Client: Which surface of this YkyB-like protein from Bacillota does my nanobody cover?

The target sequence is: MRYLKQNELDLASRYLFLSMAITVIRQDRKHMEQGKFKIKEPYMEMLGKMELEARKERRELRKQMDQMKLQVVESGRNDSFTSFLFLAHGYEEKRNYFNPAIRKKVENILFELMRRSQRSVQHDDQQPKVSNGNGPQE

The starting nanobody is: QVQLVESGGGLVQAEGSLRLSCLVSGDIPKFYIMGWYRQAPGKQREFVARIDDSDSPVYADSVRGRFTISKDNSKKTLYLQMGSLQPEDTAVYYCRLISSGDYWGQGTQVTVSS

Modelled complex:
């Protein structure tokens, strides 16, 4: 019986849970857009940057998976577990995940994206030399 | 709730071509993998080709360059264009859909005569 190599599993798993994180971010952006916030723009901007970073990473992961003939798809679900089928070239491996563990994996990715986007926001704030007397423009 | 119906099989001479179709009835979720598998008499079912919702195809080494998998989302149909057919390609060909479930068609016979 053939199983995925650890690097194949790691890559496909990252793609899988990052894809779920993107879905969560888009849903949260929609809810926040419709919500009654006094000032929502900083939160919307953060979510937007998180989504941008996540989609950029997912595109790179997809390229790597294509080179490795690697795909992953949900194959079943119930109240407690979700099954995924990992396909590598001509062989396949089924894995069951406890649904709360999936939520934790996605949550961890969201925190990771938030930290990356927070660094990007801080970098943007410092990138332009925006002093008052500023440079030649602005 | 999802049903798969293959068609297009038949008898063909070596070096000939066939096009298999797989019609999907029911709702297809956004994320899926569809594929073709085959089983020759006395052998285990083997992978032939698959394609996902992003149109990323994968082929078994034995059919690479001779077979092409494709889909038409508007017709909910998966295709397998088979060229340069050899007697070793003789088998029952099955369509498979994986998406929040694992579904198989009834199969269509392909017979390649020498």
């Amino acid at each position: 019986m053939r199983y995925l190599k650890q690097n194949e599993l790691d890559l496909a798993s990252r793609y899988l849970f990052l894809s779920m994180a993107i879905t969560v971010i888009r849903q949260d952006r929609k809810h926040m857009e419709q919500g009654k916030f006094k000032i929502k723009e900083p939160y919307m901007e953060m979510l937007g940057k998180m989504e941008l970073e996540a989609r950029k990473e997912r595109r790179e992961l997809r390229k790597q998976m294509d080179q490795m003939k690697l795909q992953v798809v949900e194959s079943g679900r119930n109240d407690s577990f979700t099954s995924f089928l990992f396909l590598a070239h001509g062989y396949e491996e089924k894995r069951n995940y406890f649904n709360p563990a999936i939520r934790k994996k996605v949550e961890n990715i969201l925190f990771e994206l938030m930290r990356r986007s927070q660094r990007s926001v801080q970098h943007d704030d410092q990138q332009p030399k925006v002093s008052n007397g500023n440079g030649p423009q602005e | 709730q999802v049903q798969l119906v293959e068609s297009g099989g038949g008898l063909v001479q070596a070096e000939g071509s066939l096009r298999l179709s797989c019609l999907v009835s029911g709702d297809i979720p956004k994320f899926y993998i569809m594929g073709w598998y085959r089983q020759a008499p006395g052998k285990q079912r083997e992978f032939v080709a698959r394609i996902d919702d992003s149109d990323s195809p994968v082929y078994a080494d034995s059919v690479r360059g001779r077979f092409t998998i494709s889909k038409d989302n508007s017709k909910k149909t998966l295709y397998l264009q088979m060229g340069s057919l050899q007697p070793e390609d003789t088998a029952v060909y099955y369509c498979r859909l994986i998406s929040s479930g694992d579904y198989w068609g009834q199969g269509t016979q392909v017979t390649v005569s020498s």

Consultant: It covers exposed strands, their neighbouring loops and part of a helix. With each chain numbered sequentially, binder I33 in CDR1 and I98 in CDR3 rest on a largely hydrophobic patch around target V73 and L85. In CDR2, binder R50 hydrogen-bonds to target Q71 and nearby backbone, while binder D52 and S56 reach helical R62. CDR3 also makes backbone hydrogen bonds with target E74 and S75, and its R96 pairs with target E92. All structures and outcomes here are computed predictions, not measurements.

Client: What does S100D do in the first round?

Consultant: It is predicted to be severely damaging. Binder S100 hydrogen-bonds to target E74, including backbone to backbone. With aspartate, the nanobody adopts a different pose, pairing D100 with target K56. Repulsion from the acidic E74 is a plausible cause.

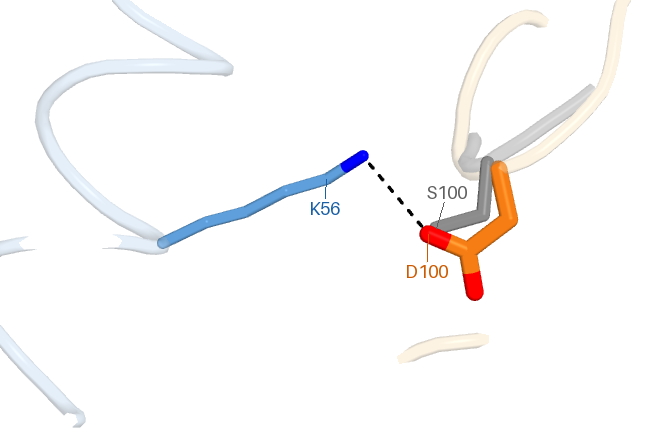
S100D near target K56, with the old binder laid onto the new pose; old side chains are gray, new ones orange and target residues blue. The close-ups each come from a single predicted structure, whose polar contacts are dashed; some don't hold up in repeat predictions, and the text doesn't count them.

Client: What about R50E+D52Y+S99N?

Consultant: Predicted affinity is far lower, and no reliable pose emerges. Binder R50 normally bonds to the backbone of target K69, L87 and H89, which glutamate is poorly equipped to do. Tyrosine also cannot keep the salt bridge from binder D52 to target R62. Binder S99 only grazes the target, but the effects cannot be separated.

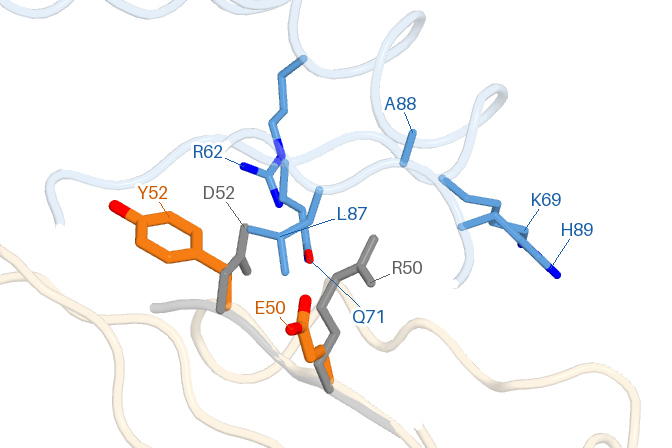
R50E+D52Y laid onto the earlier pose, near target R62, K69, Q71, L87 and H89.

Client: And I33V, in CDR1?

Consultant: That is predicted to bind more tightly and becomes the best design so far. Isoleucine lies against target Q71 and V73, whereas valine meets V73 and L87. The shorter side chain may sit more comfortably, and its partners are now wholly hydrophobic.

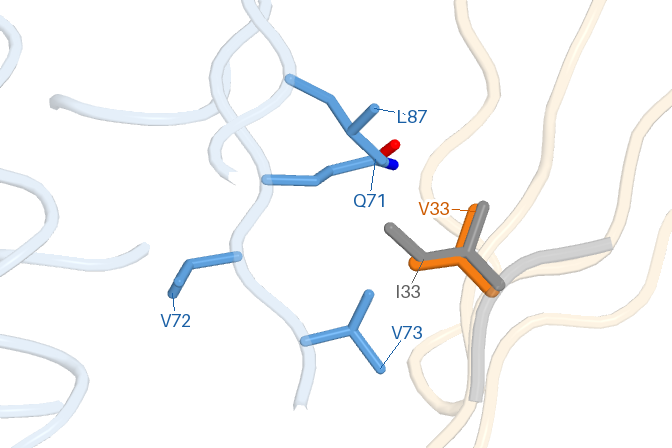
I33V beside target Q71, V73 and L87.

Client: How does K30D+S54R compare?

Consultant: It ranks about level, so neither swap is kept. Binder position 30 has no steady contact either way. R54 reaches the target helix where serine does not, forming a salt bridge with D66 but also lying against the positive R62. Meanwhile, binder D52 loses its bridge to target R62 and binder D61 its bond to target H89, so gains and losses may cancel.

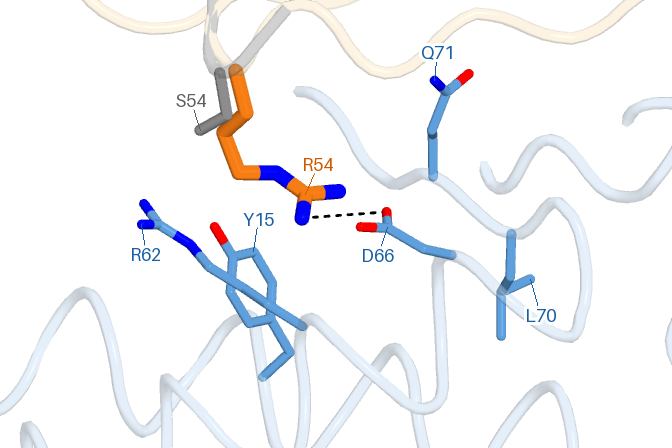
S54R near target Y15, R62 and D66.

Client: And S54R alone?

Consultant: It is predicted to be tolerated, without enough benefit to keep. The arginine again rests against target R62, this time with no bridge to D66. Like-charge repulsion may offset the added contact.

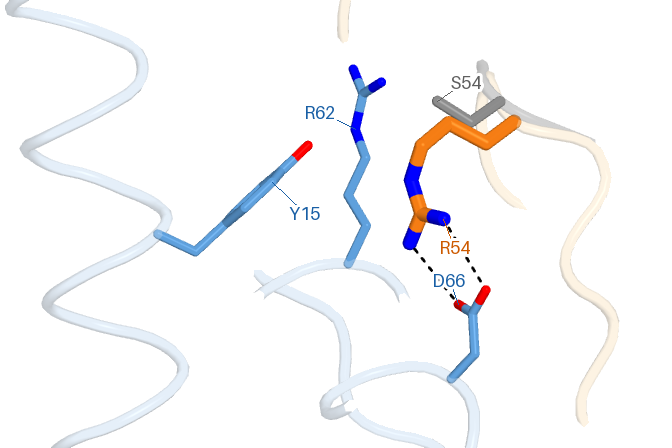
S54R with target Y15, R62 and D66.

Client: What happens with S100G?

Consultant: Predicted affinity hardly moves, and the I33V design stays. Glycine preserves the backbone bond to target E74, although neighbouring binder G101 loses its bond to target S75. The serine side chain appears dispensable.

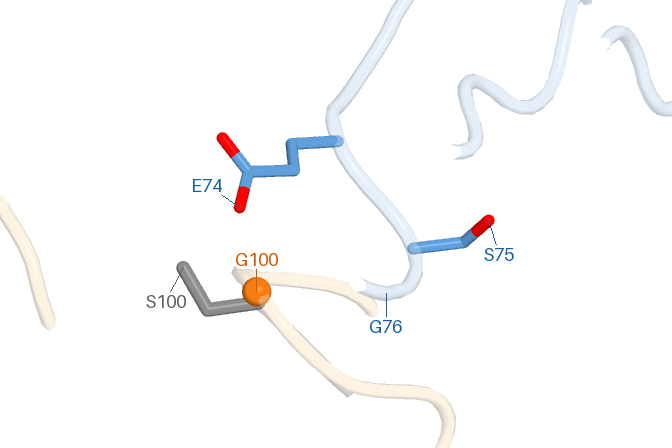
S100G alongside target E74, S75 and G76.

Client: Next is V33W+I51Y+I98V.

Consultant: This is expected to reduce affinity sharply, and the model finds no dependable pose. Tryptophan may crowd the place where binder V33 meets target V73 and L87. Valine shortens the reach of binder 98 toward target V73, S75 and L85, and tyrosine enlarges an I51 that merely brushes target Q71. Any of these could contribute.

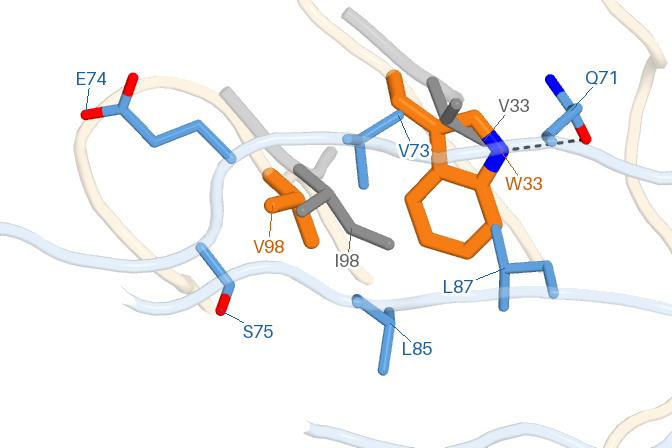
V33W and I98V near target Q71, V73, S75, L85 and L87.

Client: What about I51L+I98L+G101S?

Consultant: It ranks far lower, with the binding arrangement uncertain. Binder I51 is marginal to the interface, but I98 sits on the hydrophobic patch and G101 bonds to the backbone of target S75. Moving a branch point and restricting a flexible glycine could both upset the fit of CDR3.

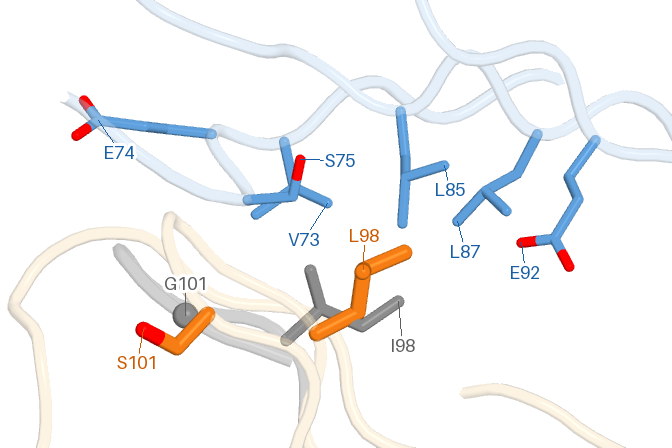
I98L+G101S laid onto the earlier pose, near target V73, S75, L85 and L87.

Client: And S56R+R96Q+S100G?

Consultant: The combination is predicted to be very damaging and yields no trustworthy pose. Since S100G is tolerated alone, suspicion falls on the others. Binder S56 hydrogen-bonds to target R62, D66 and Q71, where arginine would add bulk and positive charge. Glutamine at binder 96 cannot keep the salt bridge to target E92.

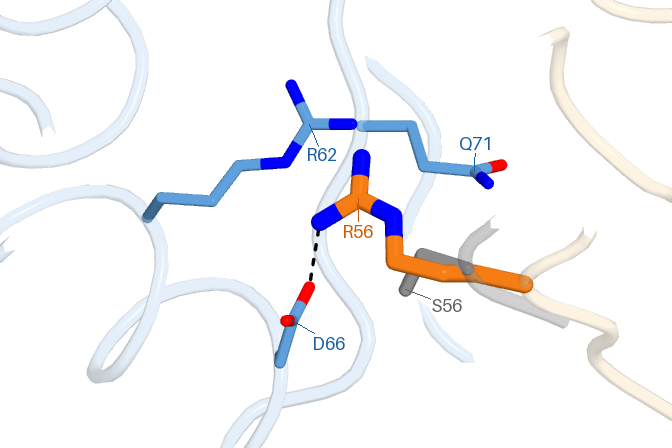
S56R near target R62, D66 and Q71.

Client: How does Y32H+Y59W+I98L fare?

Consultant: It is predicted to bind much more weakly. Binder positions 32 and 59 still just skim target V73 and H89, respectively. L98 keeps target V73 and L85 but trades S75 for L87, and binder S100 and G101 lose their backbone bonds to target E74 and S75. Leucine may pull CDR3 away from that strand, though it is not tested alone.

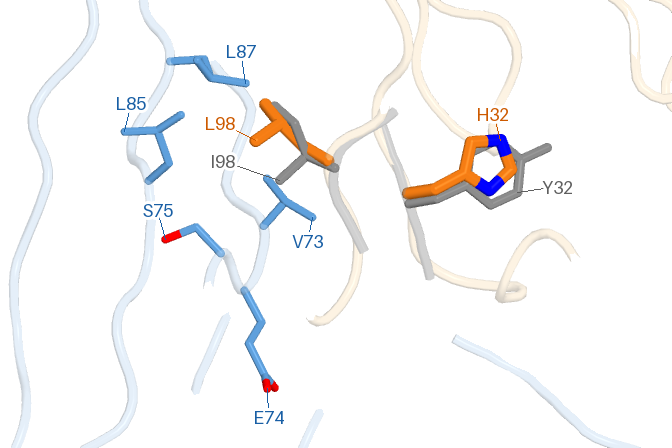
Y32H and I98L near target V73, E74, S75, L85 and L87.

Client: What does S54R+P57I+S100G give?

Consultant: It is expected to enhance affinity, and all its swaps join I33V in the best design so far. Binder R54, still against target R62, now hydrogen-bonds to Y15 and bridges to D66. Binder I57 lightly touches target Q71, and G100 retains the backbone bond to target E74.

Nearby contacts rearrange. Binder R50 exchanges the backbone of target H89 for that of A88, binder D52 bonds to target Q71, and binder Y59 bonds through its backbone to H89. Binder F47 and V58 let go of target G90 and H89, respectively. Removing proline might let CDR2 resettle, but although the other swaps are neutral singly, the gain belongs to the combination.

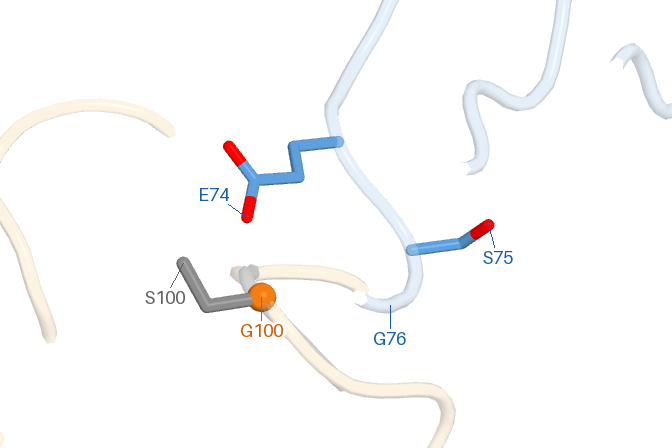
S100G beside target E74, S75 and G76.

Client: And S56P+G100Y+G101R on that design?

Consultant: Predicted affinity falls steeply, with no convincing pose. Proline lacks both the hydroxyl and the backbone NH of binder S56, which bonds to target D66 and Q71. The large CDR3 residues may also hinder the close backbone approach to target E74 and S75.

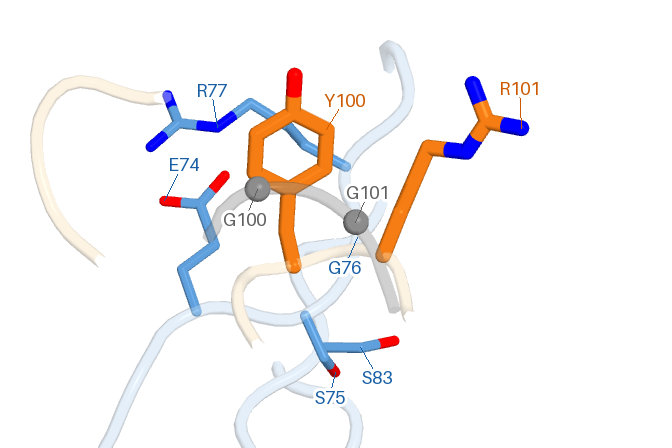
G100Y+G101R laid onto the earlier pose, near target E74, S75, G76 and R77.

Client: What about R50F+S99Y+G101Y?

Consultant: This ranks far lower, and its pose is unresolved. Phenylalanine cannot supply the hydrogen bonds from binder R50 to target Q71 and the backbone of K69, L87 and A88. The tyrosines add bulk near target E74 and S75, so CDR3 may share the responsibility.

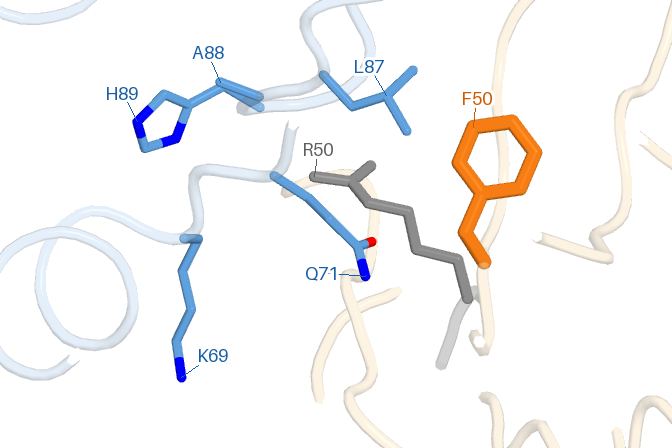
R50F near target K69, Q71, L87, A88 and H89.

Client: How about F31V+I51L?

Consultant: The pair is predicted to be tolerated but is not carried forward. Before and after, binder 31 only brushes target V73, and binder 51 target Q71. This suggests that the earlier loss involving I51L owes more to its CDR3 companions.

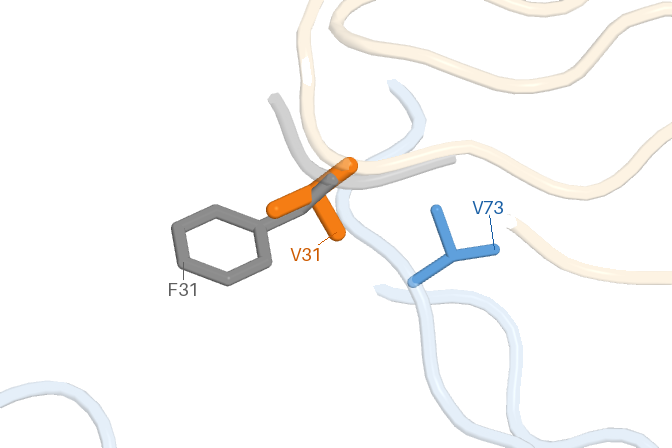
F31V beside target V73.

Client: What does D52N+D53F do?

Consultant: It is predicted to be advantageous, giving a new best design so far. Binder N52 stays against target Q71 without the aspartate's hydrogen bond. F53 makes glancing contact with target Y15, Q137 and E138, where D53 has no steady partner. Shedding negative charge near target D66 and E138 may help, but these light contacts do not clearly explain the gain, and neither swap is isolated.

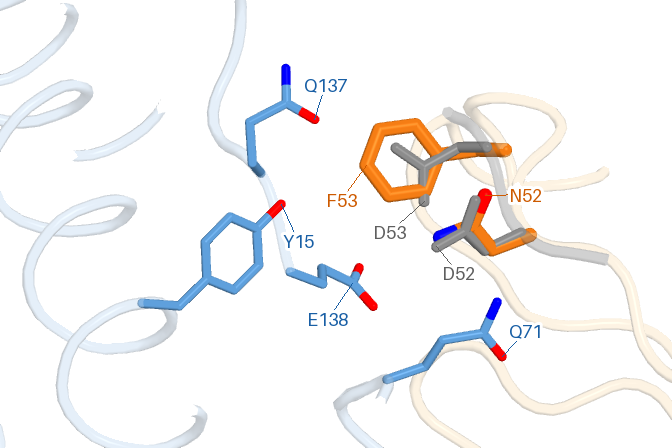
D52N+D53F near target Y15, Q71, Q137 and E138.

Client: And Y32D?

Consultant: That is predicted to bind more weakly. Aspartate presses against target V73, which tyrosine only skims, and a charge beside that hydrophobic side chain is probably costly. Binder F47 regains target G90, but binder S56 loses its bonds to target D66 and Q71.

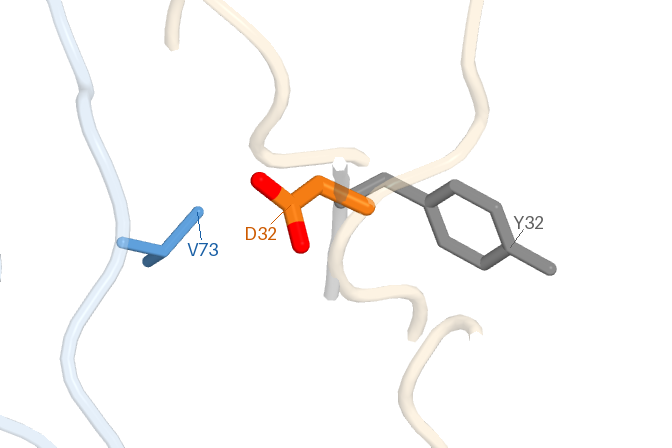
Y32D beside target V73.

Client: What about R50S+N52T+G100H?

Consultant: It is expected to reduce affinity greatly. Binder S50 still hydrogen-bonds to target Q71 but loses the arginine's backbone bonds and its contact with L87. Binder T52 stays against Q71, binder H100 adds contacts with target E74, and binder F47 meets target G90. Those additions do not compensate, and the lost reach at position 50 is the likeliest cause.

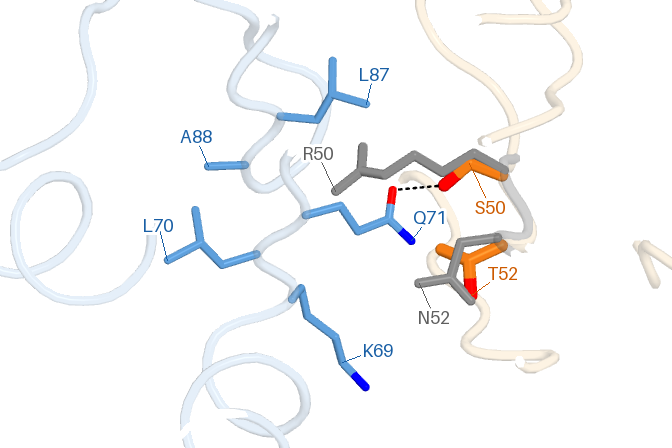
R50S+N52T near target K69, Q71, L87 and A88.

Client: And N52Y+F53N+S99G?

Consultant: It ranks lower, so it is not kept. Binder Y52 leaves target Q71 for R62 and P136, while binder R54 loses contact with R62. Binder N53 grazes only target E138, and binder G99 gains a backbone bond to target E74. Binder F47, R50 and V58 return to their starting contacts around target H89 and G90. Tyrosine may displace CDR2, but the contacts identify no single cause.

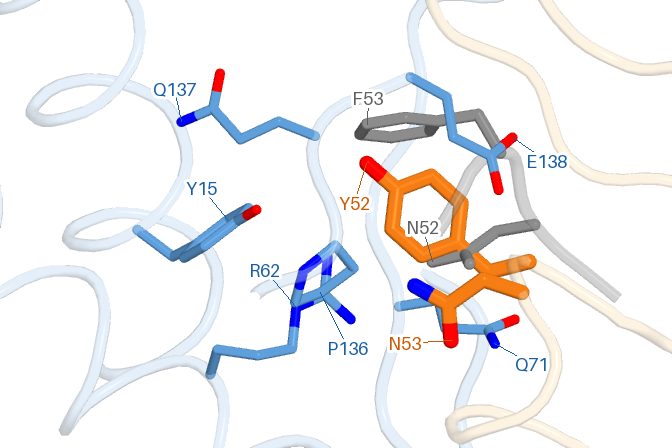
N52Y+F53N near target Y15, R62, Q71, P136 and E138.

Client: Which design is best overall?

Consultant: The one carrying I33V+D52N+D53F+S54R+P57I+S100G. It ranks far higher than the start, and its predicted interface is confident.

Its sequence is: QVQLVESGGGLVQAEGSLRLSCLVSGDIPKFYVMGWYRQAPGKQREFVARINFRDSIVYADSVRGRFTISKDNSKKTLYLQMGSLQPEDTAVYYCRLISGGDYWGQGTQVTVSS

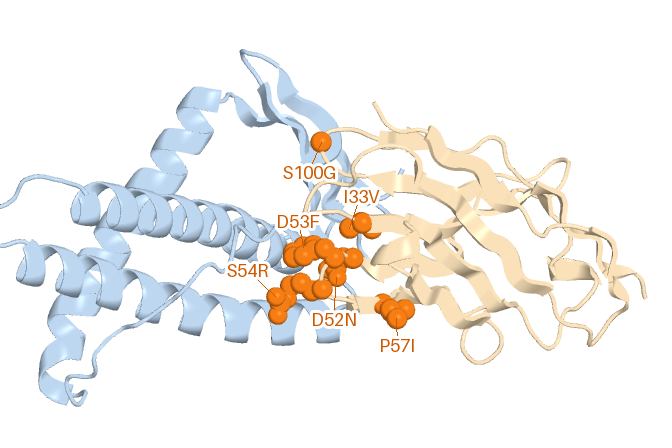
The final complex, with the target pale blue, the binder pale orange and side chains that differ from the start as orange spheres.

Client: So what does this target want from a binder?

Consultant: The predictions favor compact hydrophobic side chains over target V73, L85 and L87: valine at binder 33 and isoleucine at 98. They favor arginine at binder 50, long enough to bond with target Q71 and the backbone of K69, L87 and A88. Binder S56 offers a small polar partner to target D66 and Q71, and binder R96 a positive charge to target E92. Glycines at binder 100 and 101 suit backbone pairing with target E74 and S75, although serine also serves at 100.

Around that core, the predictions favor binder N52 with F53, and R54 with I57 and G100, as sets. The bonds from R54 to target Y15 and D66 do not persist in the final model, so they are doubtful anchors.

They argue against aspartate at binder 32 or 100, each predicted to be damaging alone. Replacing binder R50, S56, R96, I98 or G101, or putting tryptophan at 33, also looks risky, although that evidence comes entirely from combined swaps.